The target is the exodeoxyribonuclease 7 small subunit from a Chloroflexota bacterium.

Target sequence: MSEELTYEQALELLDRKLKALEDGDLSLDAALSVVDEARTYLRVCEQRLEEARKRIEVRPEGAGLEGPR

Starting nanobody, numbered sequentially along the chain: QVQLVESVGGLVQPGDSLRLSCAASGPTLSIAEWAWFRQVPGKEREFVSHIILDLYKKYADSVEGRFTISRDSAKRTVYLQMNTLAPEDTAAYYCAALSLSSYSSPGYYTFDSWGQGTLVTVSS

Modelled complex:
Amino acid sequence: MSEELTYEQALELLDRKLKALEDGDLSLDAALSVVDEARTYLRVCEQRLEEARKRIEVRPEGAGLEGPR
Amino acid sequence: QVQLVESVGGLVQPGDSLRLSCAASGPTLSIAEWAWFRQVPGKEREFVSHIILDLYKKYADSVEGRFTISRDSAKRTVYLQMNTLAPEDTAAYYCAALSLSSYSSPGYYTFDSWGQGTLVTVSS
């Protein structure tokens, strides 16, 4: 999975896809494609949140340790 | 503005394969989406393929199974592998990218950067 987008960037792109759906000007085929595109950005958002949660569980109190690899 | 430059196309025979590439240069923005379009002279530009990151790919029905879109984020490049080419694939091929400069678009295609196009000719 690529680290090219931050959570905030993926959320912004998700919001753009959702706005396109809300505007209601899309054909059915276009709307279905935009739903799939939105789901793609939602997965990126979920992945970034899970990565953040996992880092807290692994190193909750280790701010001063020399651990970066 | 991101600038997109397609590779040189070519003249090939039916059944041949050809790989197009399109590289982005200029100010570096996150490029989340790439697409390929094509246009036969005198006709409307038509959708060929779309990729979002490494997570989502879509193809026009006429090329599905024969064409493959991919990208290389380190090189800021998108590719179109075209297999089993037929005369109806003859067109100018354009790459497109979305870099967050456009808010919305009326319809399926929401790209804010376009290449100049490259001609692919499949002789009969």

All structures and binding outcomes here are computed, and none has been checked by experiment.

The first candidate makes the replacement Ser105Arg in the binder's CDR3, and predicted binding is unchanged. The serine has no consistent contact with the target, and the arginine only grazes the target's Arg16, apparently too lightly for the shared positive charge to matter. Ser105 stays.

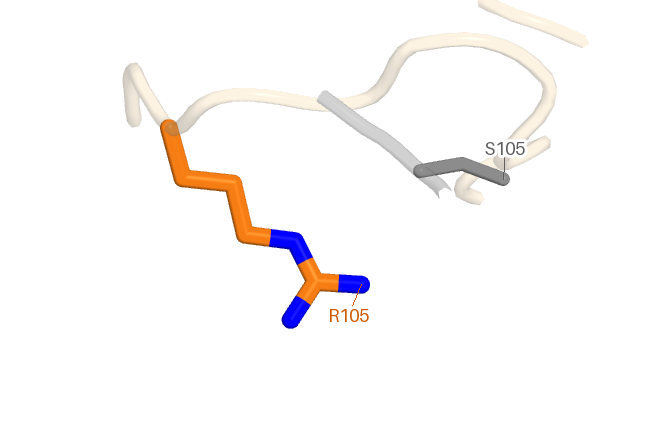
Ser105Arg, with the old binder overlaid on the new pose and no target residue near enough to draw; close-ups show old side chains in gray, new ones in orange and target residues in blue. Here and below, any dashes link polar atoms that lie close in one sampled model; the text goes by what most predictions agree on, which may be fewer bonds.

Tyr108Phe, also in CDR3, leaves the modelled interaction about as strong as before. The tyrosine just brushes the target's Glu37, and the phenylalanine makes no lasting contact. The hydroxyl seems to contribute little, and the starting design remains the best design so far.

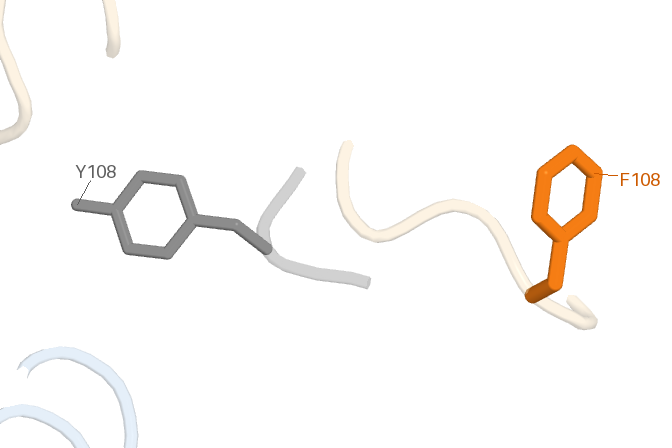
Tyr108Phe, with the old binder overlaid on the new pose and no target residue near enough to draw.

With Tyr56Val in CDR2, predicted binding is sharply reduced. The tyrosine lies against Asp36, Glu37 and Thr40 on a target helix, whereas the valine variant cannot be placed reliably. A short, branched side chain probably cannot cover the surface that the ring spans, so Tyr56 stays.

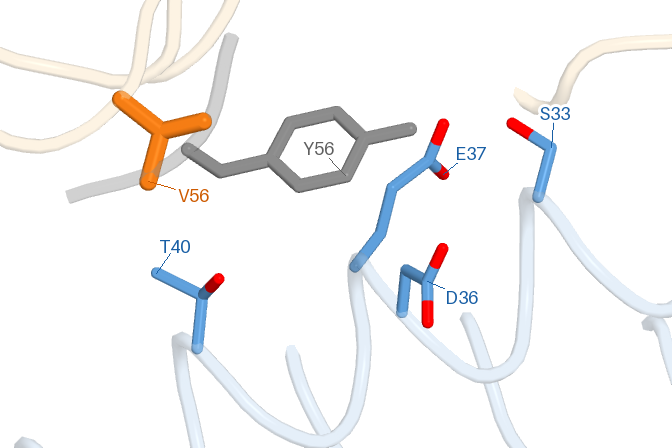
Tyr56Val beside the target's Ser33, Asp36, Glu37 and Thr40.

Ile52Phe, in the same loop, underperforms badly in silico. The isoleucine nestles against the target's Glu37, Thr40 and Tyr41, and with phenylalanine no dependable binding arrangement emerges. Both side chains are hydrophobic, which points to size or shape as the difficulty. The replacement is dropped.

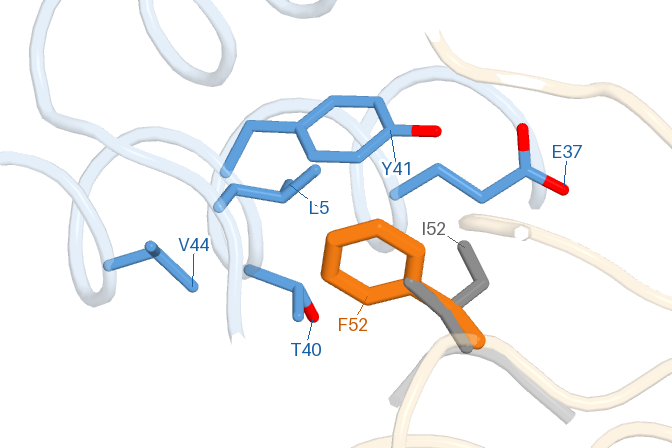
Ile52Phe with the target's Leu5, Glu37, Thr40, Tyr41 and Val44.

The next candidate combines Glu33Trp+Leu98Gly, and the modelled interaction gets much weaker. The binder's Glu33, in CDR1, forms a salt bridge with the target's Lys17 and both rests against and hydrogen-bonds to its Tyr41, despite lying near the like-charged Glu37. Leu98, in CDR3, has no regular target contact. The variant's placement is uncertain. Losing the glutamate is a plausible cause, but glycine could also loosen CDR3, and neither replacement is kept.

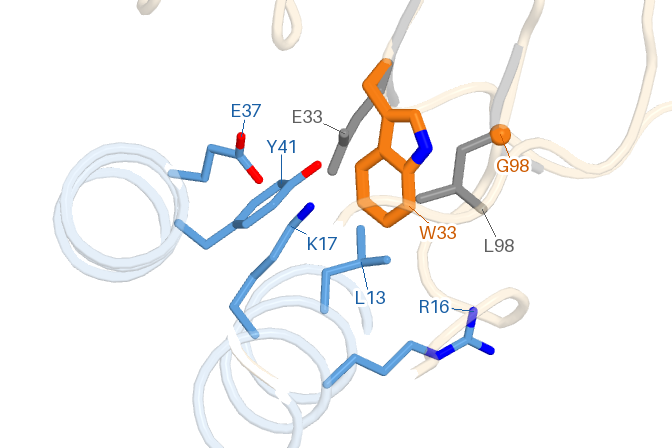
Glu33Trp+Leu98Gly overlaid on the earlier design's pose, with the target's Leu13, Arg16, Lys17, Glu37 and Tyr41.

Leu55Gly in CDR2 greatly reduces predicted binding. The leucine sits against the target's Thr40, and the glycine variant finds no trustworthy position on the target. Removing the side chain gives up hydrophobic surface and frees the backbone, either of which could account for the result. The candidate is set aside.

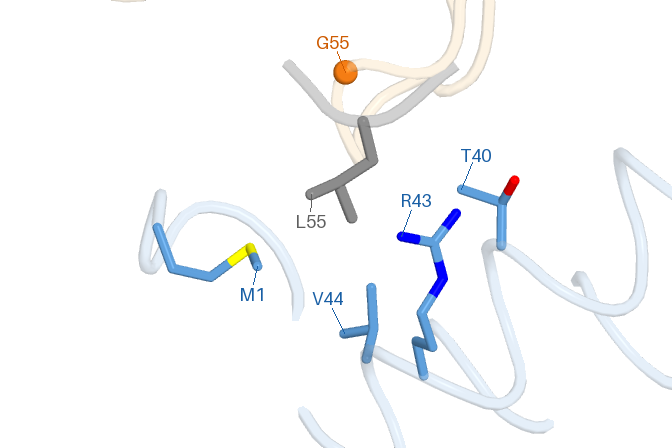
Leu55Gly overlaid on the earlier design's pose, with the target's Met1, Thr40, Arg43 and Val44.

Ser30Pro, in CDR1, outperforms the starting design in silico. The serine lightly touches the target's Glu4, Leu5 and Gln9, and the proline keeps only the faint contacts with the last two, so contacts do not explain the gain. Proline restricts the backbone and may hold the loop in a useful shape. This becomes the best design so far.

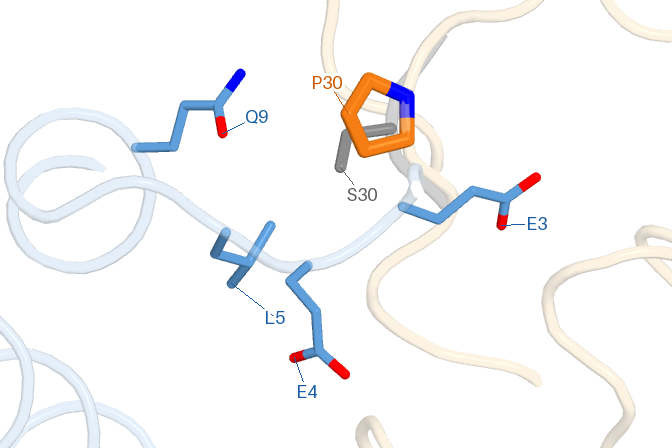
Ser30Pro near the target's Glu3, Glu4, Leu5 and Gln9.

Adding Ala32Pro to that design improves predicted binding. The binder's alanine reaches only the target's Leu5, while the proline ring meets Leu5, Leu13 and Tyr41. These residues offer a largely hydrophobic patch, which a compact nonpolar ring probably fills better than a methyl group. Both prolines are carried forward.

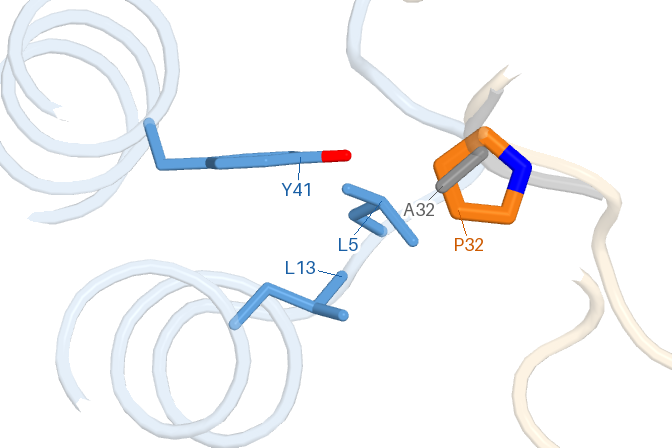
Ala32Pro with the target's Leu5, Leu13 and Tyr41.

Glu33Val+Ser105Asp falls far below the best design so far in silico. Valine can supply neither the glutamate's salt bridge to the target's Lys17 nor its hydrogen bond to Tyr41, while the binder's Ser105 only skims the target's Arg16 beforehand. The variant has no reliable placement. Both candidates lacking Glu33 suffer, which suggests that it matters, although each carries a second replacement. Glu33 and Ser105 stay.

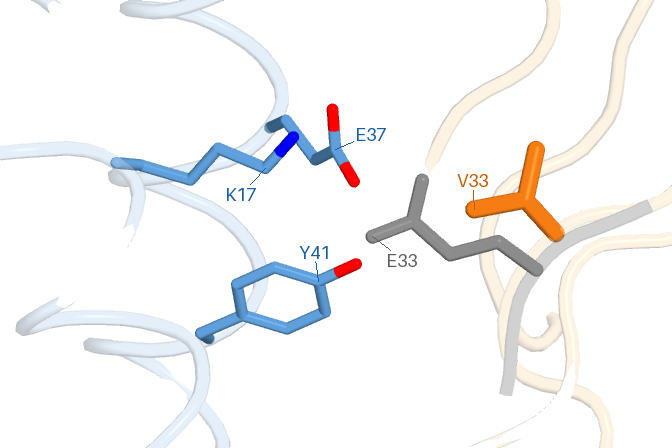
Glu33Val with the target's Lys17, Glu37 and Tyr41.

With Leu100Gln+Tyr103Trp in CDR3, predicted binding is essentially unchanged. The binder's Leu100 lies against the target's Gln9 and Leu13, and glutamine loses these contacts. At position 103, the tyrosine's glancing contact with the target's Arg16 gives way to tryptophan resting on its Glu12, and the binder shifts. Loss and gain may offset each other, and the pair is not adopted.

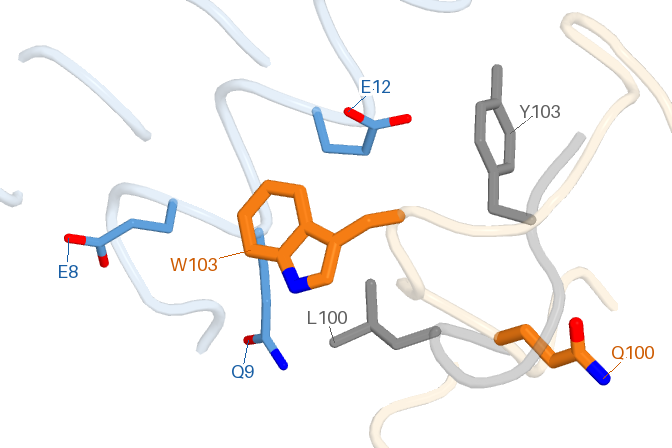
Leu100Gln+Tyr103Trp, with the old binder overlaid on the new pose, near the target's Glu8, Gln9 and Glu12.

Ile52His+Lys58Thr in CDR2 makes the modelled interaction far weaker. Histidine keeps the isoleucine's three target neighbours and even adds a hydrogen bond to Tyr41, but threonine loses the lysine's hydrogen bond to the target's Ser33 and hardly reaches it. The binder's Pro30 settles against the target's Gln9, while its Glu33, His50 and Leu53 lose packing against the target's Tyr41, Glu37 and Leu5, respectively. One new hydrogen bond apparently cannot repay this wider disturbance, and both replacements are discarded.

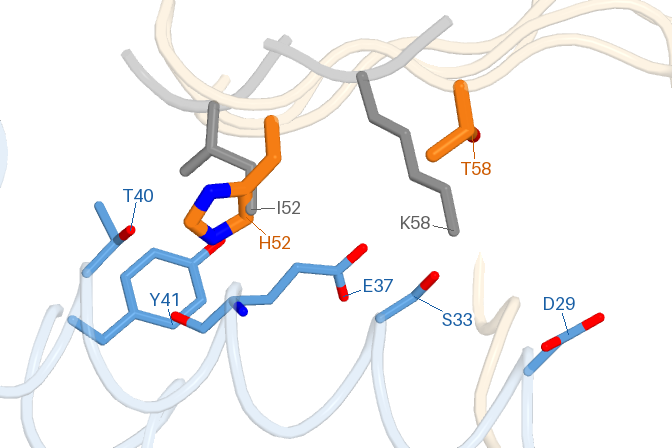
Ile52His+Lys58Thr with the target's Asp29, Ser33, Glu37, Thr40 and Tyr41.

Ile52Phe is now tried with the two prolines present, and predicted binding is strongly reduced. Phenylalanine still meets the target's Glu37 and Thr40 but loses Tyr41, and the binder's Lys58 no longer rests against the target's Ser33. The larger ring seems to fit this site poorly in both backgrounds, so Ile52 stays.

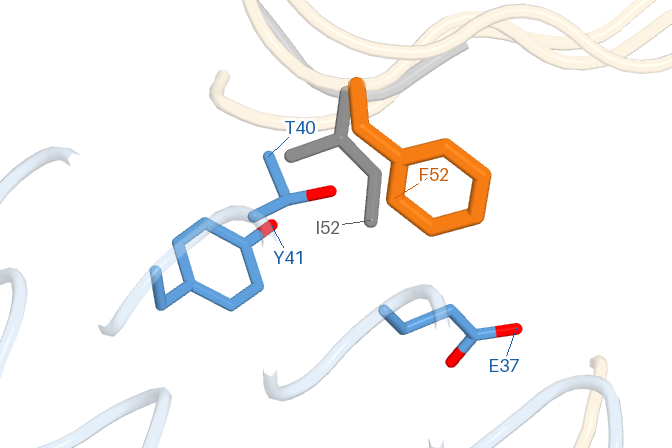
Ile52Phe with the target's Glu37, Thr40 and Tyr41.

Leu55Met+Tyr103Leu makes the modelled interaction stronger. In CDR2, methionine keeps the leucine's contact with the target's Thr40 and extends to Arg43 and Val44, as suits a longer, flexible side chain. In CDR3, the tyrosine only brushes the target's Arg16, whereas Leu103 lies against Leu13 and Arg16 and makes a backbone hydrogen bond with the latter. The binder's Leu100 also gains contact with the target's Leu5. Neither replacement is tested alone, so the credit belongs to the pair, which joins the best design so far.

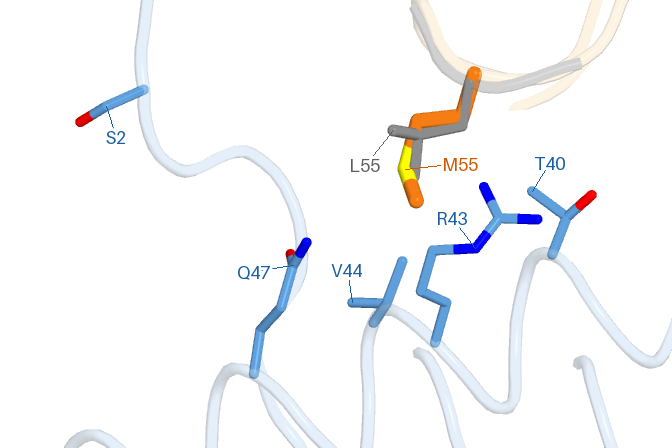
Leu55Met with the target's Ser2, Thr40, Arg43, Val44 and Gln47.

Ile52Arg+Leu103Asp underperforms by a wide margin in silico. Arginine might seem suited to the target's acidic Asp36 and Glu37, yet it only grazes them and Thr40, giving up the isoleucine's close fit. Aspartate loses the leucine's hold on the target's Leu13 and Arg16. The binder shifts, making some new contacts but losing those of its Pro30, Pro32 and Met55 with the target's Glu4, Leu5 and Thr40, respectively. Nearby opposite charges appear to be a poor substitute for packing here, and the pair is dropped.

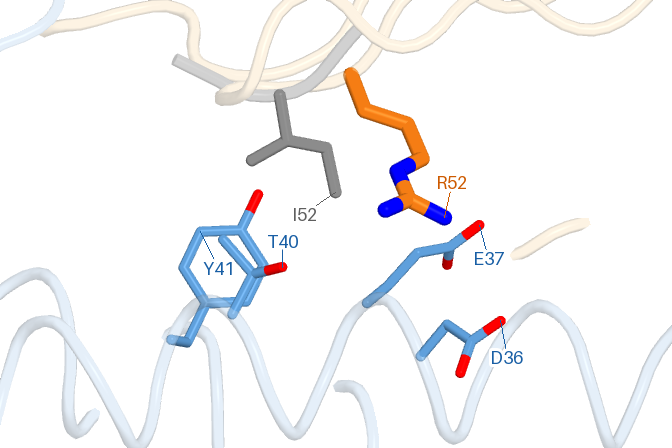
Ile52Arg with the target's Asp36, Glu37, Thr40 and Tyr41.

Leu98Arg in CDR3 reduces predicted binding. The leucine has only a slight contact with the target's Leu13, while arginine brings a positive charge close to the target's Lys17. The binder's Leu103 also loses its packing against the target's Arg16. Repulsion is a likely contributor, and Leu98 stays.

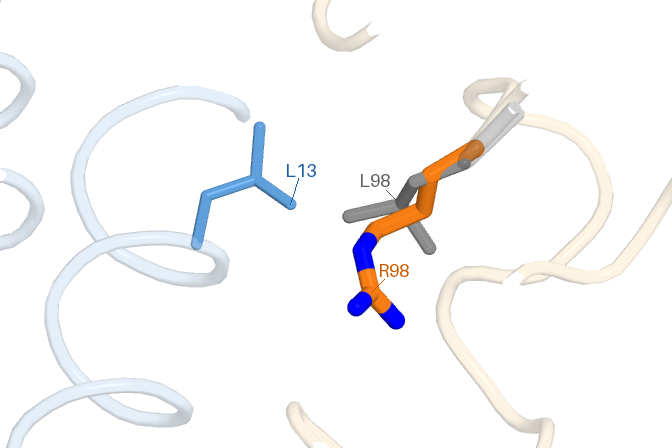
Leu98Arg beside the target's Leu13.

For Leu103Ile+Tyr108Ile, both in CDR3, predicted binding holds about level. Ile103 loses the leucine's contacts with the target's Leu13 and Arg16, including the backbone hydrogen bond, and the binder's position 108 has no persistent contact before or after. The contacts do not explain why this costs so little, but the result suggests that those made by Leu103 are dispensable. The best design so far stands.

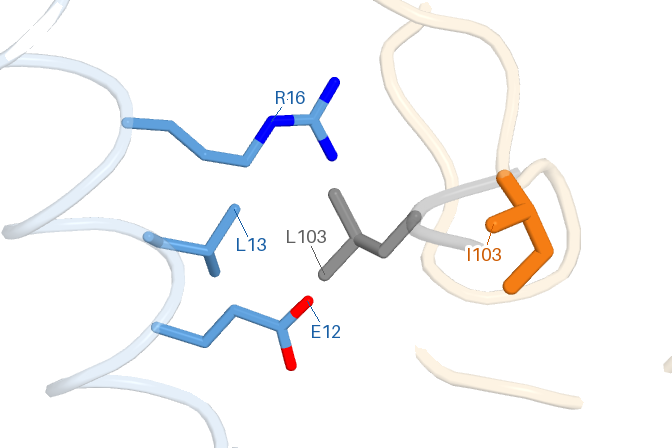
Leu103Ile with the target's Glu12, Leu13 and Arg16.

The best design overall carries Ser30Pro+Ala32Pro+Leu55Met+Tyr103Leu. It far outperforms the starting nanobody in silico, and its interface is predicted with confidence.

Final sequence: QVQLVESVGGLVQPGDSLRLSCAASGPTLPIPEWAWFRQVPGKEREFVSHIILDMYKKYADSVEGRFTISRDSAKRTVYLQMNTLAPEDTAAYYCAALSLSSLSSPGYYTFDSWGQGTLVTVSS

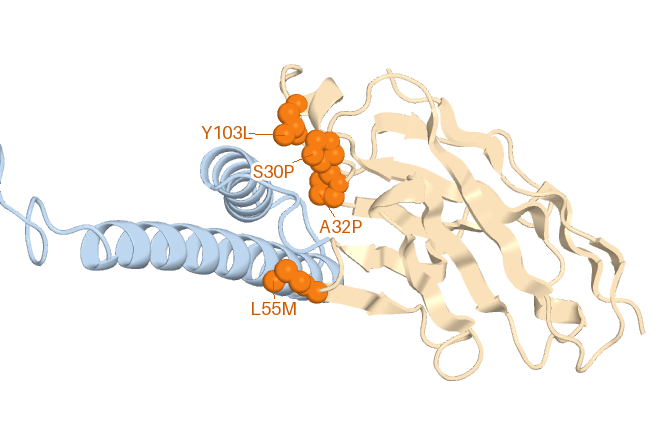
The whole final complex, with the target in pale blue, the binder in pale orange and the side chains that differ from the start as orange spheres.

The predictions favor a binder whose CDR2 fits closely along the target helix from Ser33 to Val44. That means a compact, aliphatic isoleucine at binder position 52, an aromatic tyrosine at 56 and a sizeable hydrophobic side chain at 55, with methionine in the best design. The binder's His50 and Lys58 support this face. In CDR1, they favor prolines at 30 and 32, the latter against the target's Leu5, Leu13 and Tyr41, and the retention of Glu33 opposite the target's Lys17 and Tyr41. The framework's Arg71 adds a salt bridge to the target's Glu4, though no candidate tests it.

CDR3 appears more tolerant. Its leucines at 100 and 103 cover the target's Leu13 and nearby residues, but each can be replaced in some combination at little predicted cost, and position 108 seems to matter little. The predictions argue against shrinking binder positions 55 or 56, putting a ring or a long charged side chain at 52, giving up the glutamate at 33, and placing a positive charge at 98 beside the target's Lys17.